# Fitting a nanobody to YflN

The putative metallo-hydrolase YflN, from Bacillota, poses a mixed chemical problem. Its site sets greasy side chains among histidines, acids and bases, so a binder must cover nonpolar surface without stranding charges away from water.

Target sequence: MKNTDTTLNFKMLTLEHNPFGASAAIYPTLLWDDNGATLVDVGYPGQLKELTTAVEQAGVWLKQIRRIVFTHQDWDHIGNVSDLQDALGNEAEIYTHANERDYIEGVVPYIKMTPQRIEARIQSLPENIREQAAALFANIPTVHVHKTFQDKDVLPFHDGVQVIHTPGHTPGHICLYLRNHRMLIAGDQLRIQDEILVGPAPEHTADMRSALESLRKLQDYDIDYVICYHGGLYGPQASVRIAQLVAEAAS

Starting nanobody: QVQLVETGGGLVQPGGSLRLSCTASGFTSDGLDSHWVRQAPGKGLEWLSSINQSGTKRSYADSVKGRFTISRDNAKNTLYLQMNSLQPDDTAVYFCARFDPDFSFYLDSYWGQGTQVTVSS

In silico complex, binder last:
């Protein structure tokens, strides 16, 4: 019987996404070992080709992806899931925090994308761009969630990867902590603005008080680098900056 | 009460230049980037250029790089687009906008009414 190689590889992926062509980038993460690959978040609707290219440039075939983990429900994290599952034959297992399941499965409207909020927003736009905006909002996917995580769960398919429940941005927002690399995959709990690590964006956060309280959980972890979905890689010695952010939130 | 107003559009011959302005009012704080976006007749929106609040980071679509220059004057709360070497395909309604270029821009964005630019011989 051969032993399976469980040495974890990871790569921060860069996806450029430009509503109307505006230059911006988001940073999902690829994890892989001999037992297959996992994507942590999957980008905006319509990014399958760009995501495929980024995965393959890391030396991983797209069809090696066996699992998808969502940090949370926002459509810049889940938006590519339907196209990706189609390309994978609908065989990837989808994981998220239990508190995200009903949103991602479409049982309740997405927090930031209720039908009422979408309609009010479309009507606030200049008349000649409303149809294009409506088309964008019509493509928000929902998808079956195969399994859910709780705080402190360890991923069963990659060595040394632990879930941290960091509610606030959304009710079930998670970070993933790569223990052997002292690396945090932060989702939207942390971001980089003007080359500085900062906390959650108030304009994009459902419960800012809870999001700031969630920063305290991060002090329990030895974090050298952070992958921020918005802004990219921060480090080394990210724990020093995180402690400053926690102290600022307590004031 | 938040308002963006574009000016400076008009009719210009091919090879000509125009400078668009966008004046903002009613903002109390602004964590959002500023953008120029256009819509040609019968087409979707096309992003052209962005500038951050401090003016230190600028970006351009390939279609306008080298011909268009974005700038801002924070004392006047005004965004500019200098457009040179204009061609008939540049004919469009030009909008200024403030939004995060990430996915939520329609939920947390502000747009002007647009100004018409027509490039015709």
């Amino acid at each position: 019987m051969k032993n399976t190689d469980t040495t974890l590889n990871f790569k921060m992926l860069t996806l450029e996404h430009n509503p109307f062509g505006a230059s911006a980038a988001i940073y999902p993460t690829l994890l892989w070992d001999d037992n297959g690959a996992t994507l942590v978040d999957v980008g905006y609707p319509g990014q399958l080709k760009e995501l495929t290219t980024a995965v393959e440039q890391a030396g991983v075939w797209l069809k090696q992806i066996r699992r998808i983990v969502f940090t949370h429900q926002d459509w810049d994290h889940i938006g590519n899931v339907s196209d990706l599952q189609d390309a994978l034959g609908n065989e990837a297992e989808i994981y998220t925090h239990a508190n995200e399941r009903d949103y991602i499965e479409g049982v309740v409207p997405y927090i930031k994308m209720t039908p009422q909020r979408i309609e009010a927003r479309i009507q606030s736009l200049p008349e000649n761009i409303r149809e294009q905006a409506a088309a964008l909002f019509a493509n928000i996917p929902t998808v079956h969630v195969h399994k859910t995580f709780q705080d402190k769960d360890v991923l069963p398919f990659h060595d040394g990867v632990q879930v941290i429940h960091t509610p606030g941005h959304t009710p079930g927002h998670i970070c993933l902590y790569l223990r052997n690399h002292r690396m945090l995959i932060a989702g939207d709990q942390l971001r980089i603005q003007d080359e500085i690590l900062v906390g959650p964006a108030p304009e994009h956060t459902a419960d800012m008080r809870s999001a700031l309280e969630s920063l305290r959980k991060l002090q329990d972890y030895d974090i050298d680098y952070v992958i921020c979905y918005h802004g990219g890689l921060y480090g080394p010695q990210a724990s020093v900056r995180i402690a400053q952010l926690v102290a600022e939130a307590a004031s | 009460q938040v308002q963006l107003v574009e000016t400076g559009g008009g009719l210009v011959q091919p090879g000509g230049s125009l400078r668009l302005s966008c004046t903002a009012s009613g903002f109390t704080s602004d964590g959002l980037d500023s953008h120029w976006v256009r819509q040609a007749p019968g087409k979707g929106l096309e992003w052209l250029s962005s500038i951050n609040q401090s003016g230190t980071k600028r970006s351009y679509a390939d279609s306008v790089k080298g011909r268009f220059t974005i700038s801002r004057d924070n004392a006047k709360n005004t965004l500019y687009l200098q457009m040179n070497s204009l061609q008939p395909d540049d004919t469009a309604v030009y909008f200024c906008a403030r939004f995060d270029p990430d996915f939520s821009f329609y939920l947390d964005s502000y747009w002007g009414q647009g100004t018409q630019v027509t490039v015709s011989s």

All structures here are modelled, and all binding effects are computed rather than measured. Numbering runs sequentially along each chain, without an antibody scheme. Each step makes two swaps in the template, the best binder so far.

## Step 1: isoleucine in place of Phe103, histidine in place of Asp108

What is the expected outcome of these swaps in the CDR3 loop?

Result: Predicted binding is about unchanged, so the template stays. Ile103 trades a backbone hydrogen bond to target Tyr44 for packing against His230. His108 preserves aspartate's contacts with target His204.

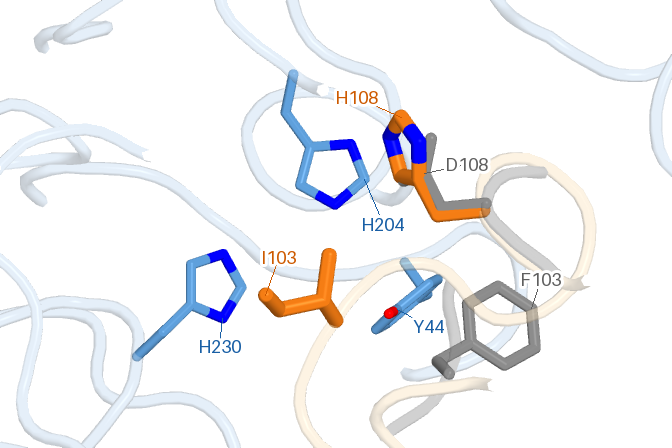
Ile103 and His108 near target Tyr44, His204 and His230, with old side chains gray, new ones orange and target residues blue. The close-ups each come from a single predicted structure, whose polar contacts are dashed; a bond that most other predictions lack is treated as absent in the text.

## Step 2: tyrosine in place of Phe103, glycine in place of Asp108

How does this pair compare with the template?

Result: It probably matches the template, which stays. Tyr103 leaves target Tyr44 for His204, while Gly108 lets go of that histidine. Gain and loss may cancel.

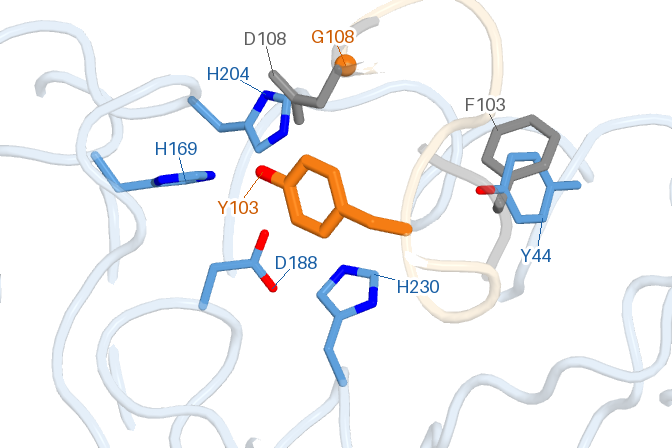
Tyr103 and Gly108 with target Tyr44 and His204.

## Step 3: asparagine in place of Ser104, leucine in place of Asp108

What happens to binding?

Result: It is predicted to stay level, and neither swap is kept. Ser104 only grazes target Trp75, whereas Asn104 hydrogen-bonds to Tyr44. Leu108 exchanges the bond to target His204 for packing against Arg121.

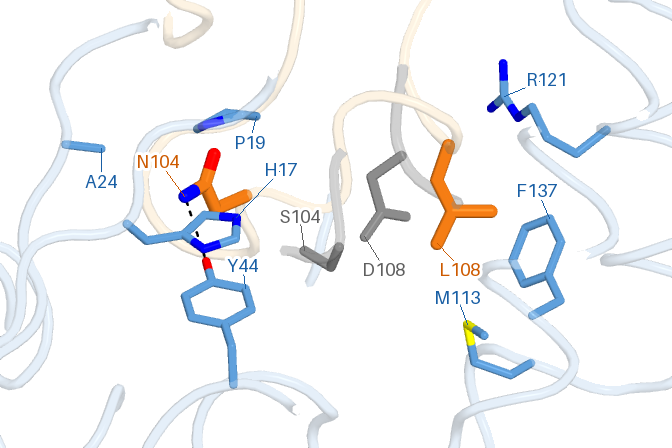
Asn104 and Leu108 with target Tyr44 and Arg121.

## Step 4: arginine in place of Phe103, phenylalanine in place of Ser104

What outcome should we expect?

Result: Predicted binding improves, making this the template. Arg103 keeps the backbone bond to target Tyr44, adds a salt bridge to Asp188 and lies against His204 and His230. Phe104 gains its own backbone bond to Tyr44. Either swap could be responsible.

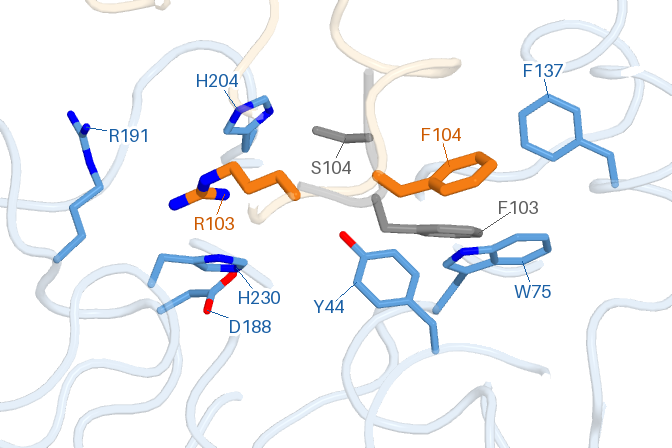
Arg103 and Phe104 with target Tyr44, Asp188, His204 and His230.

## Step 5: glutamine in place of Gly31, arginine in place of Tyr106

How does this variant measure up?

Result: It probably underperforms the template. Gln31 gains a backbone bond to target Gln193, but Arg106 loses tyrosine's packing against target Leu125 and Ala133 and its bond to Gln132. A charge likely suits that largely nonpolar patch poorly.

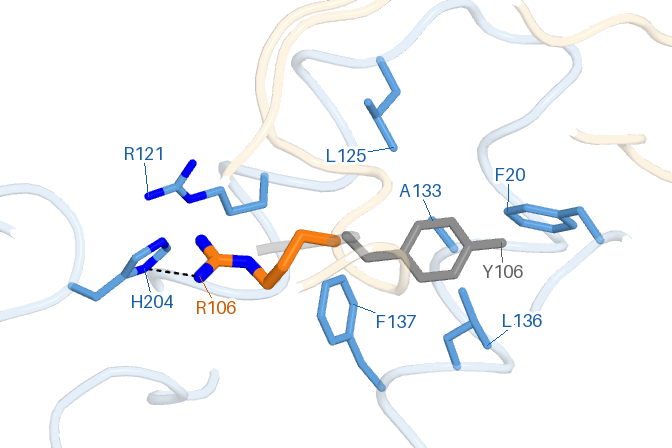
Arg106 with target Arg121, Leu125 and Ala133.

## Step 6: valine in place of Phe99, tyrosine in place of Asp102

How does binding respond?

Result: It is predicted to deteriorate. Val99 loses a faint touch on target Pro19, while Tyr102 settles against target His230, which aspartate only brushes. These contacts do not clearly explain the decline.

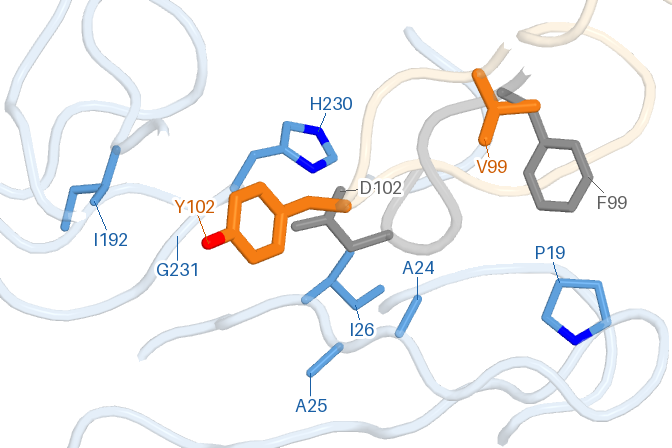
Val99 and Tyr102 with target Pro19 and His230.

## Step 7: aspartate in place of Asn52, arginine in place of Ser109

What is the expected effect of these swaps?

Result: Predicted binding is greatly diminished. In the template, Asn52 hydrogen-bonds to target Asp194, and Ser109 makes a backbone bond to target Arg121. Both swaps could bring like charges together, but the variant cannot be placed reliably, so repulsion remains a guess.

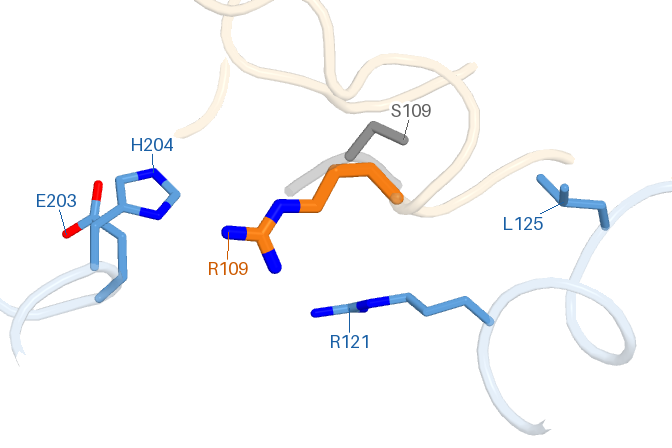
Arg109 with target Arg121 and Leu125.

## Step 8: tyrosine in place of Arg103, phenylalanine in place of Tyr106

How does this design rank against the template?

Result: It probably outperforms it by far, and becomes the template. Tyr103 gives up the salt bridge but rests against target Arg191, Ala201, His204 and His230. Phe106 nestles among target Trp75, Ile129, Gln132, Ala133 and Leu136. Broader aromatic packing may explain the gain, alongside a new hydrogen bond from binder Asp100 to target His204.

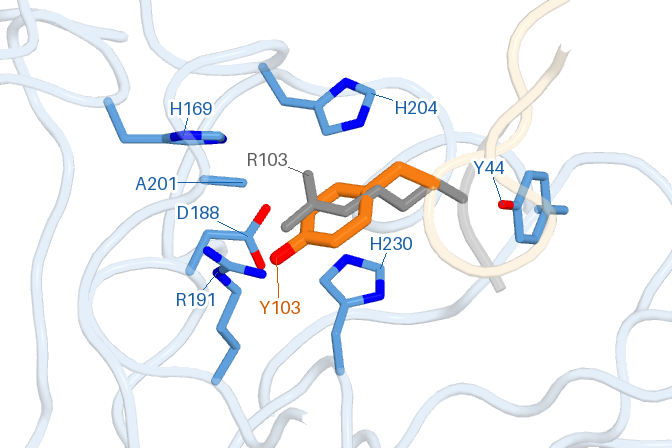
Tyr103 with target Arg191, Ala201, His204 and His230.

## Step 9: methionine in place of Phe99, tyrosine in place of Asp108

What happens to binding with this pair?

Result: It is predicted to deteriorate sharply. The template's Asp108 now forms a salt bridge with target Arg117, which neutral Tyr108 forfeits while lying against His204. Met99 loses the ring's packing against target Pro19 and Phe20. Both losses may matter.

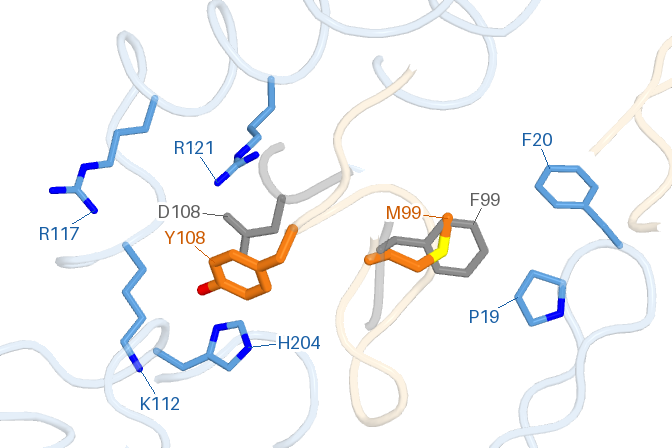
Met99 and Tyr108 with target Phe20, Arg117 and His204.

## Step 10: tyrosine in place of Asp108, arginine in place of Tyr110

What outcome is likely here?

Result: Computed binding is much diminished. Tyr108 again forfeits the bridge to target Arg117. Where Tyr110 leans on target Arg121, Arg110 brings a positive charge close, probably adding repulsion.

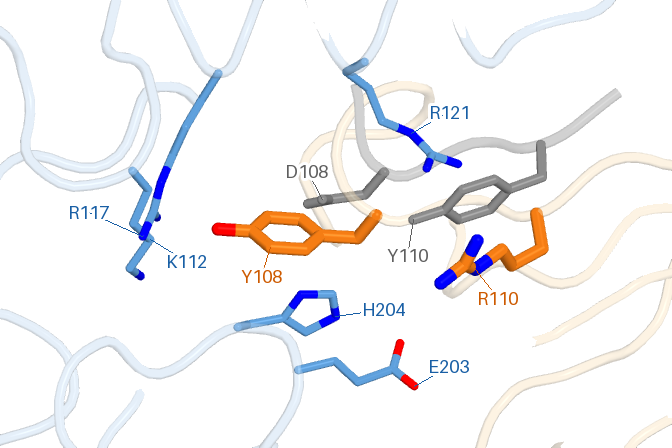
Tyr108 and Arg110 with target Arg117 and Arg121.

## Step 11: tryptophan in place of Tyr103, glutamate in place of Asp108

How does this binder compare with the template?

Result: It probably falls far short. Trp103 retains target His204 and His230 but loses Arg191 and Ala201. Glu108, though still acidic, loses the bridge to target Arg117, and the binder shifts. Side-chain size may matter as well as chemical class.

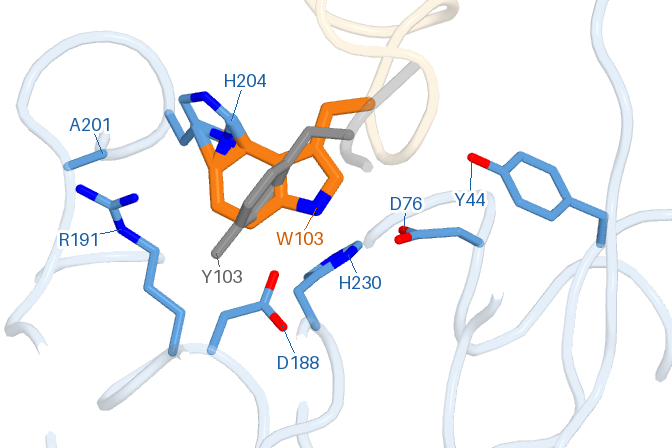
Trp103 with target Arg191, His204 and His230.

## Step 12: phenylalanine in place of Tyr103, arginine in place of Phe106

What becomes of binding?

Result: It is expected to deteriorate greatly. Phe103 keeps most of tyrosine's packing. As the binder shifts, Arg106 abandons the nonpolar patch for salt bridges with target Asp74, Asp76 and Asp188, close to positive Lys112. The bridges apparently cannot repay the lost packing and the cost of shedding water.

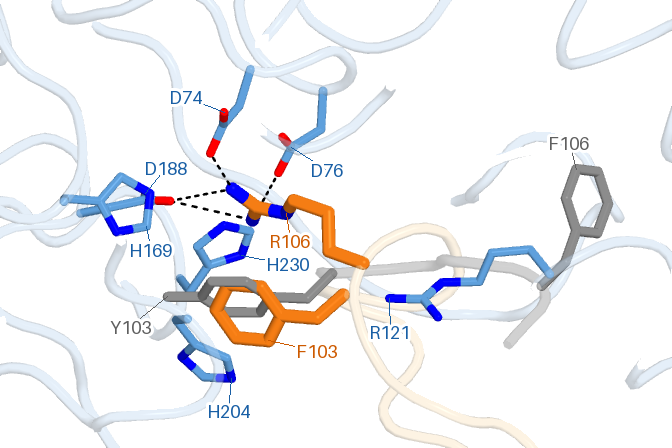
Phe103 and Arg106 with target Asp74, Asp76 and Asp188.

## Step 13: arginine in place of Gly31, phenylalanine in place of Pro101

What should we expect from these swaps?

Result: Predicted binding is diminished. Phe101 adds packing against target Pro19, Ala22 and Ala24. Arg31 gains a backbone bond to target Gln193 but approaches positive Arg191, while binder Phe104 loses its backbone bonds to target Tyr44 and Trp75. These costs may outweigh the gains.

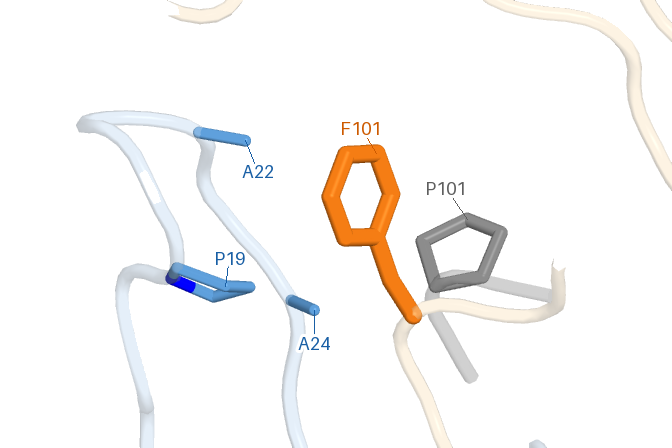
Phe101 with target Pro19, Ala22 and Ala24.

## Step 14: glutamate in place of both Leu107 and Tyr110

How does this variant fare against the template?

Result: It probably underperforms by a wide margin. Glu107 hydrogen-bonds to target His204 but loses leucine's packing against Arg117, Ile118, Arg121 and Phe137. Glu110 loses hold of target Arg121, and the binder moves. Those arginines seem to serve as packing surfaces as well as charges.

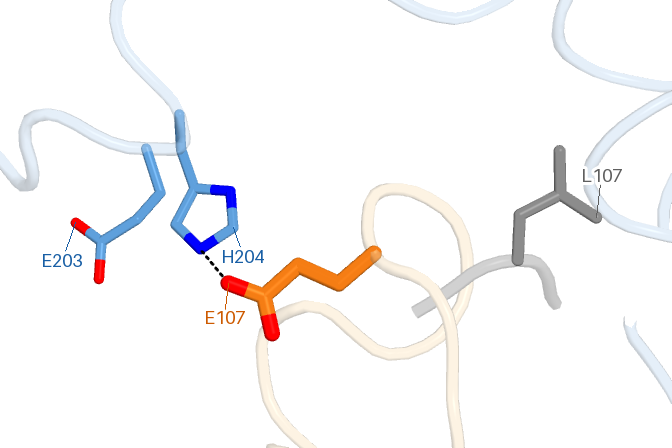
Glu107 with target Glu203 and His204.

## Step 15: threonine in place of Pro101, tyrosine in place of Phe106

What happens to binding when the nanobody carries both?

Result: It is predicted to improve, and this becomes the template. Tyr106 keeps phenylalanine's packing partners and adds a hydrogen bond to target Gln132. Thr101 loses a backbone bond to target His17, while binder Leu32 and Asn52 engage target Glu203 and Asp194, respectively. The tyrosine hydroxyl plausibly helps, though neither swap is tested alone.

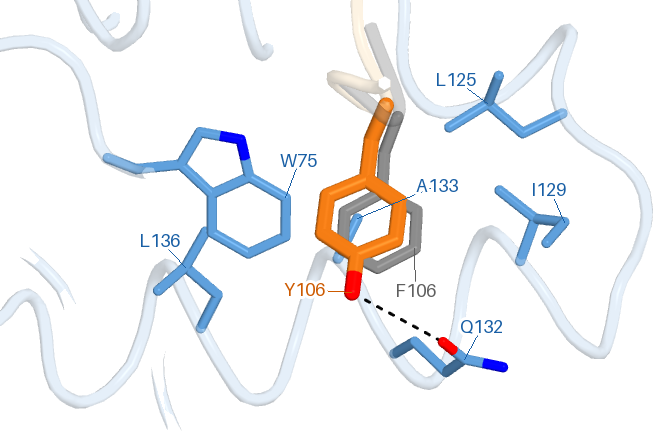
Tyr106 with target Trp75, Ile129, Gln132 and Leu136.

## Step 16: asparagine in place of Leu32, leucine in place of Asp108

What is the expected binding outcome?

Result: Modelled binding is greatly diminished. Asn32 only skims target Glu203, where leucine packs. Leu108 reaches target Arg121 and Phe137 in a shifted pose, but surrenders the Arg117 bridge and His204 bond, probably a poor exchange.

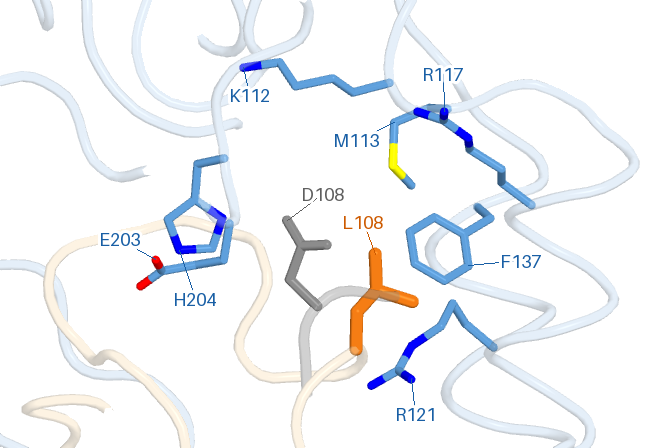
Leu108 with target Arg117, Arg121, Phe137 and His204.

## What YflN wants from a binder

The best design comes from step 15. It differs from the start by Thr101, Tyr103 and Phe104, ranks far above it, and has a confidently predicted interface.

Final sequence: QVQLVETGGGLVQPGGSLRLSCTASGFTSDGLDSHWVRQAPGKGLEWLSSINQSGTKRSYADSVKGRFTISRDNAKNTLYLQMNSLQPDDTAVYFCARFDTDYFFYLDSYWGQGTQVTVSS

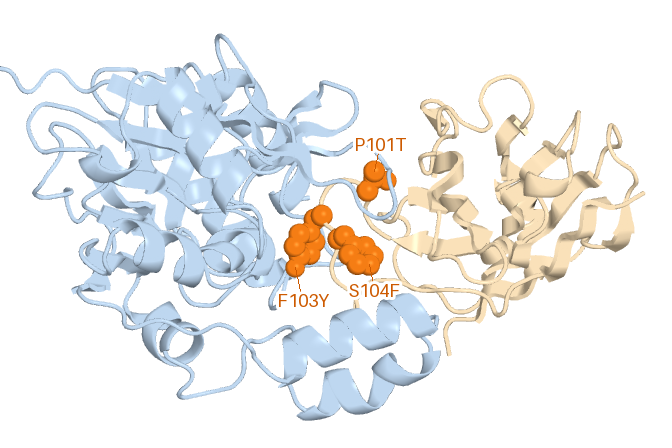
The final complex, with the target pale blue, the binder pale orange and side chains that differ from the start as orange spheres.

CDR3 carries most of the modelled interface, while framework Leu45, Trp47 and Trp111 gather around target Phe20. Because the swaps come in pairs, preferences at single positions are inferences.

The predictions favor an aromatic run in the binder: Tyr103 against target His204 and His230, Phe104 against Pro19 and Phe20, Phe105 against Trp75 and Met113, and tyrosine or phenylalanine at 106 against Ile129, Ala133 and Leu136. They also favor keeping the packing of binder Phe99, Leu107 and Tyr110. Binder Asp108 appears replaceable early on, but once it pairs with target Arg117, every variant lacking it ranks far worse, even with glutamate.

The predictions disfavor arginine at binder position 106, acids at 107 and 110 together, and like charges beside target Arg121, Arg191 or possibly Asp194. Overall, they favor snug uncharged packing, with polar groups placed where a partner is already within reach.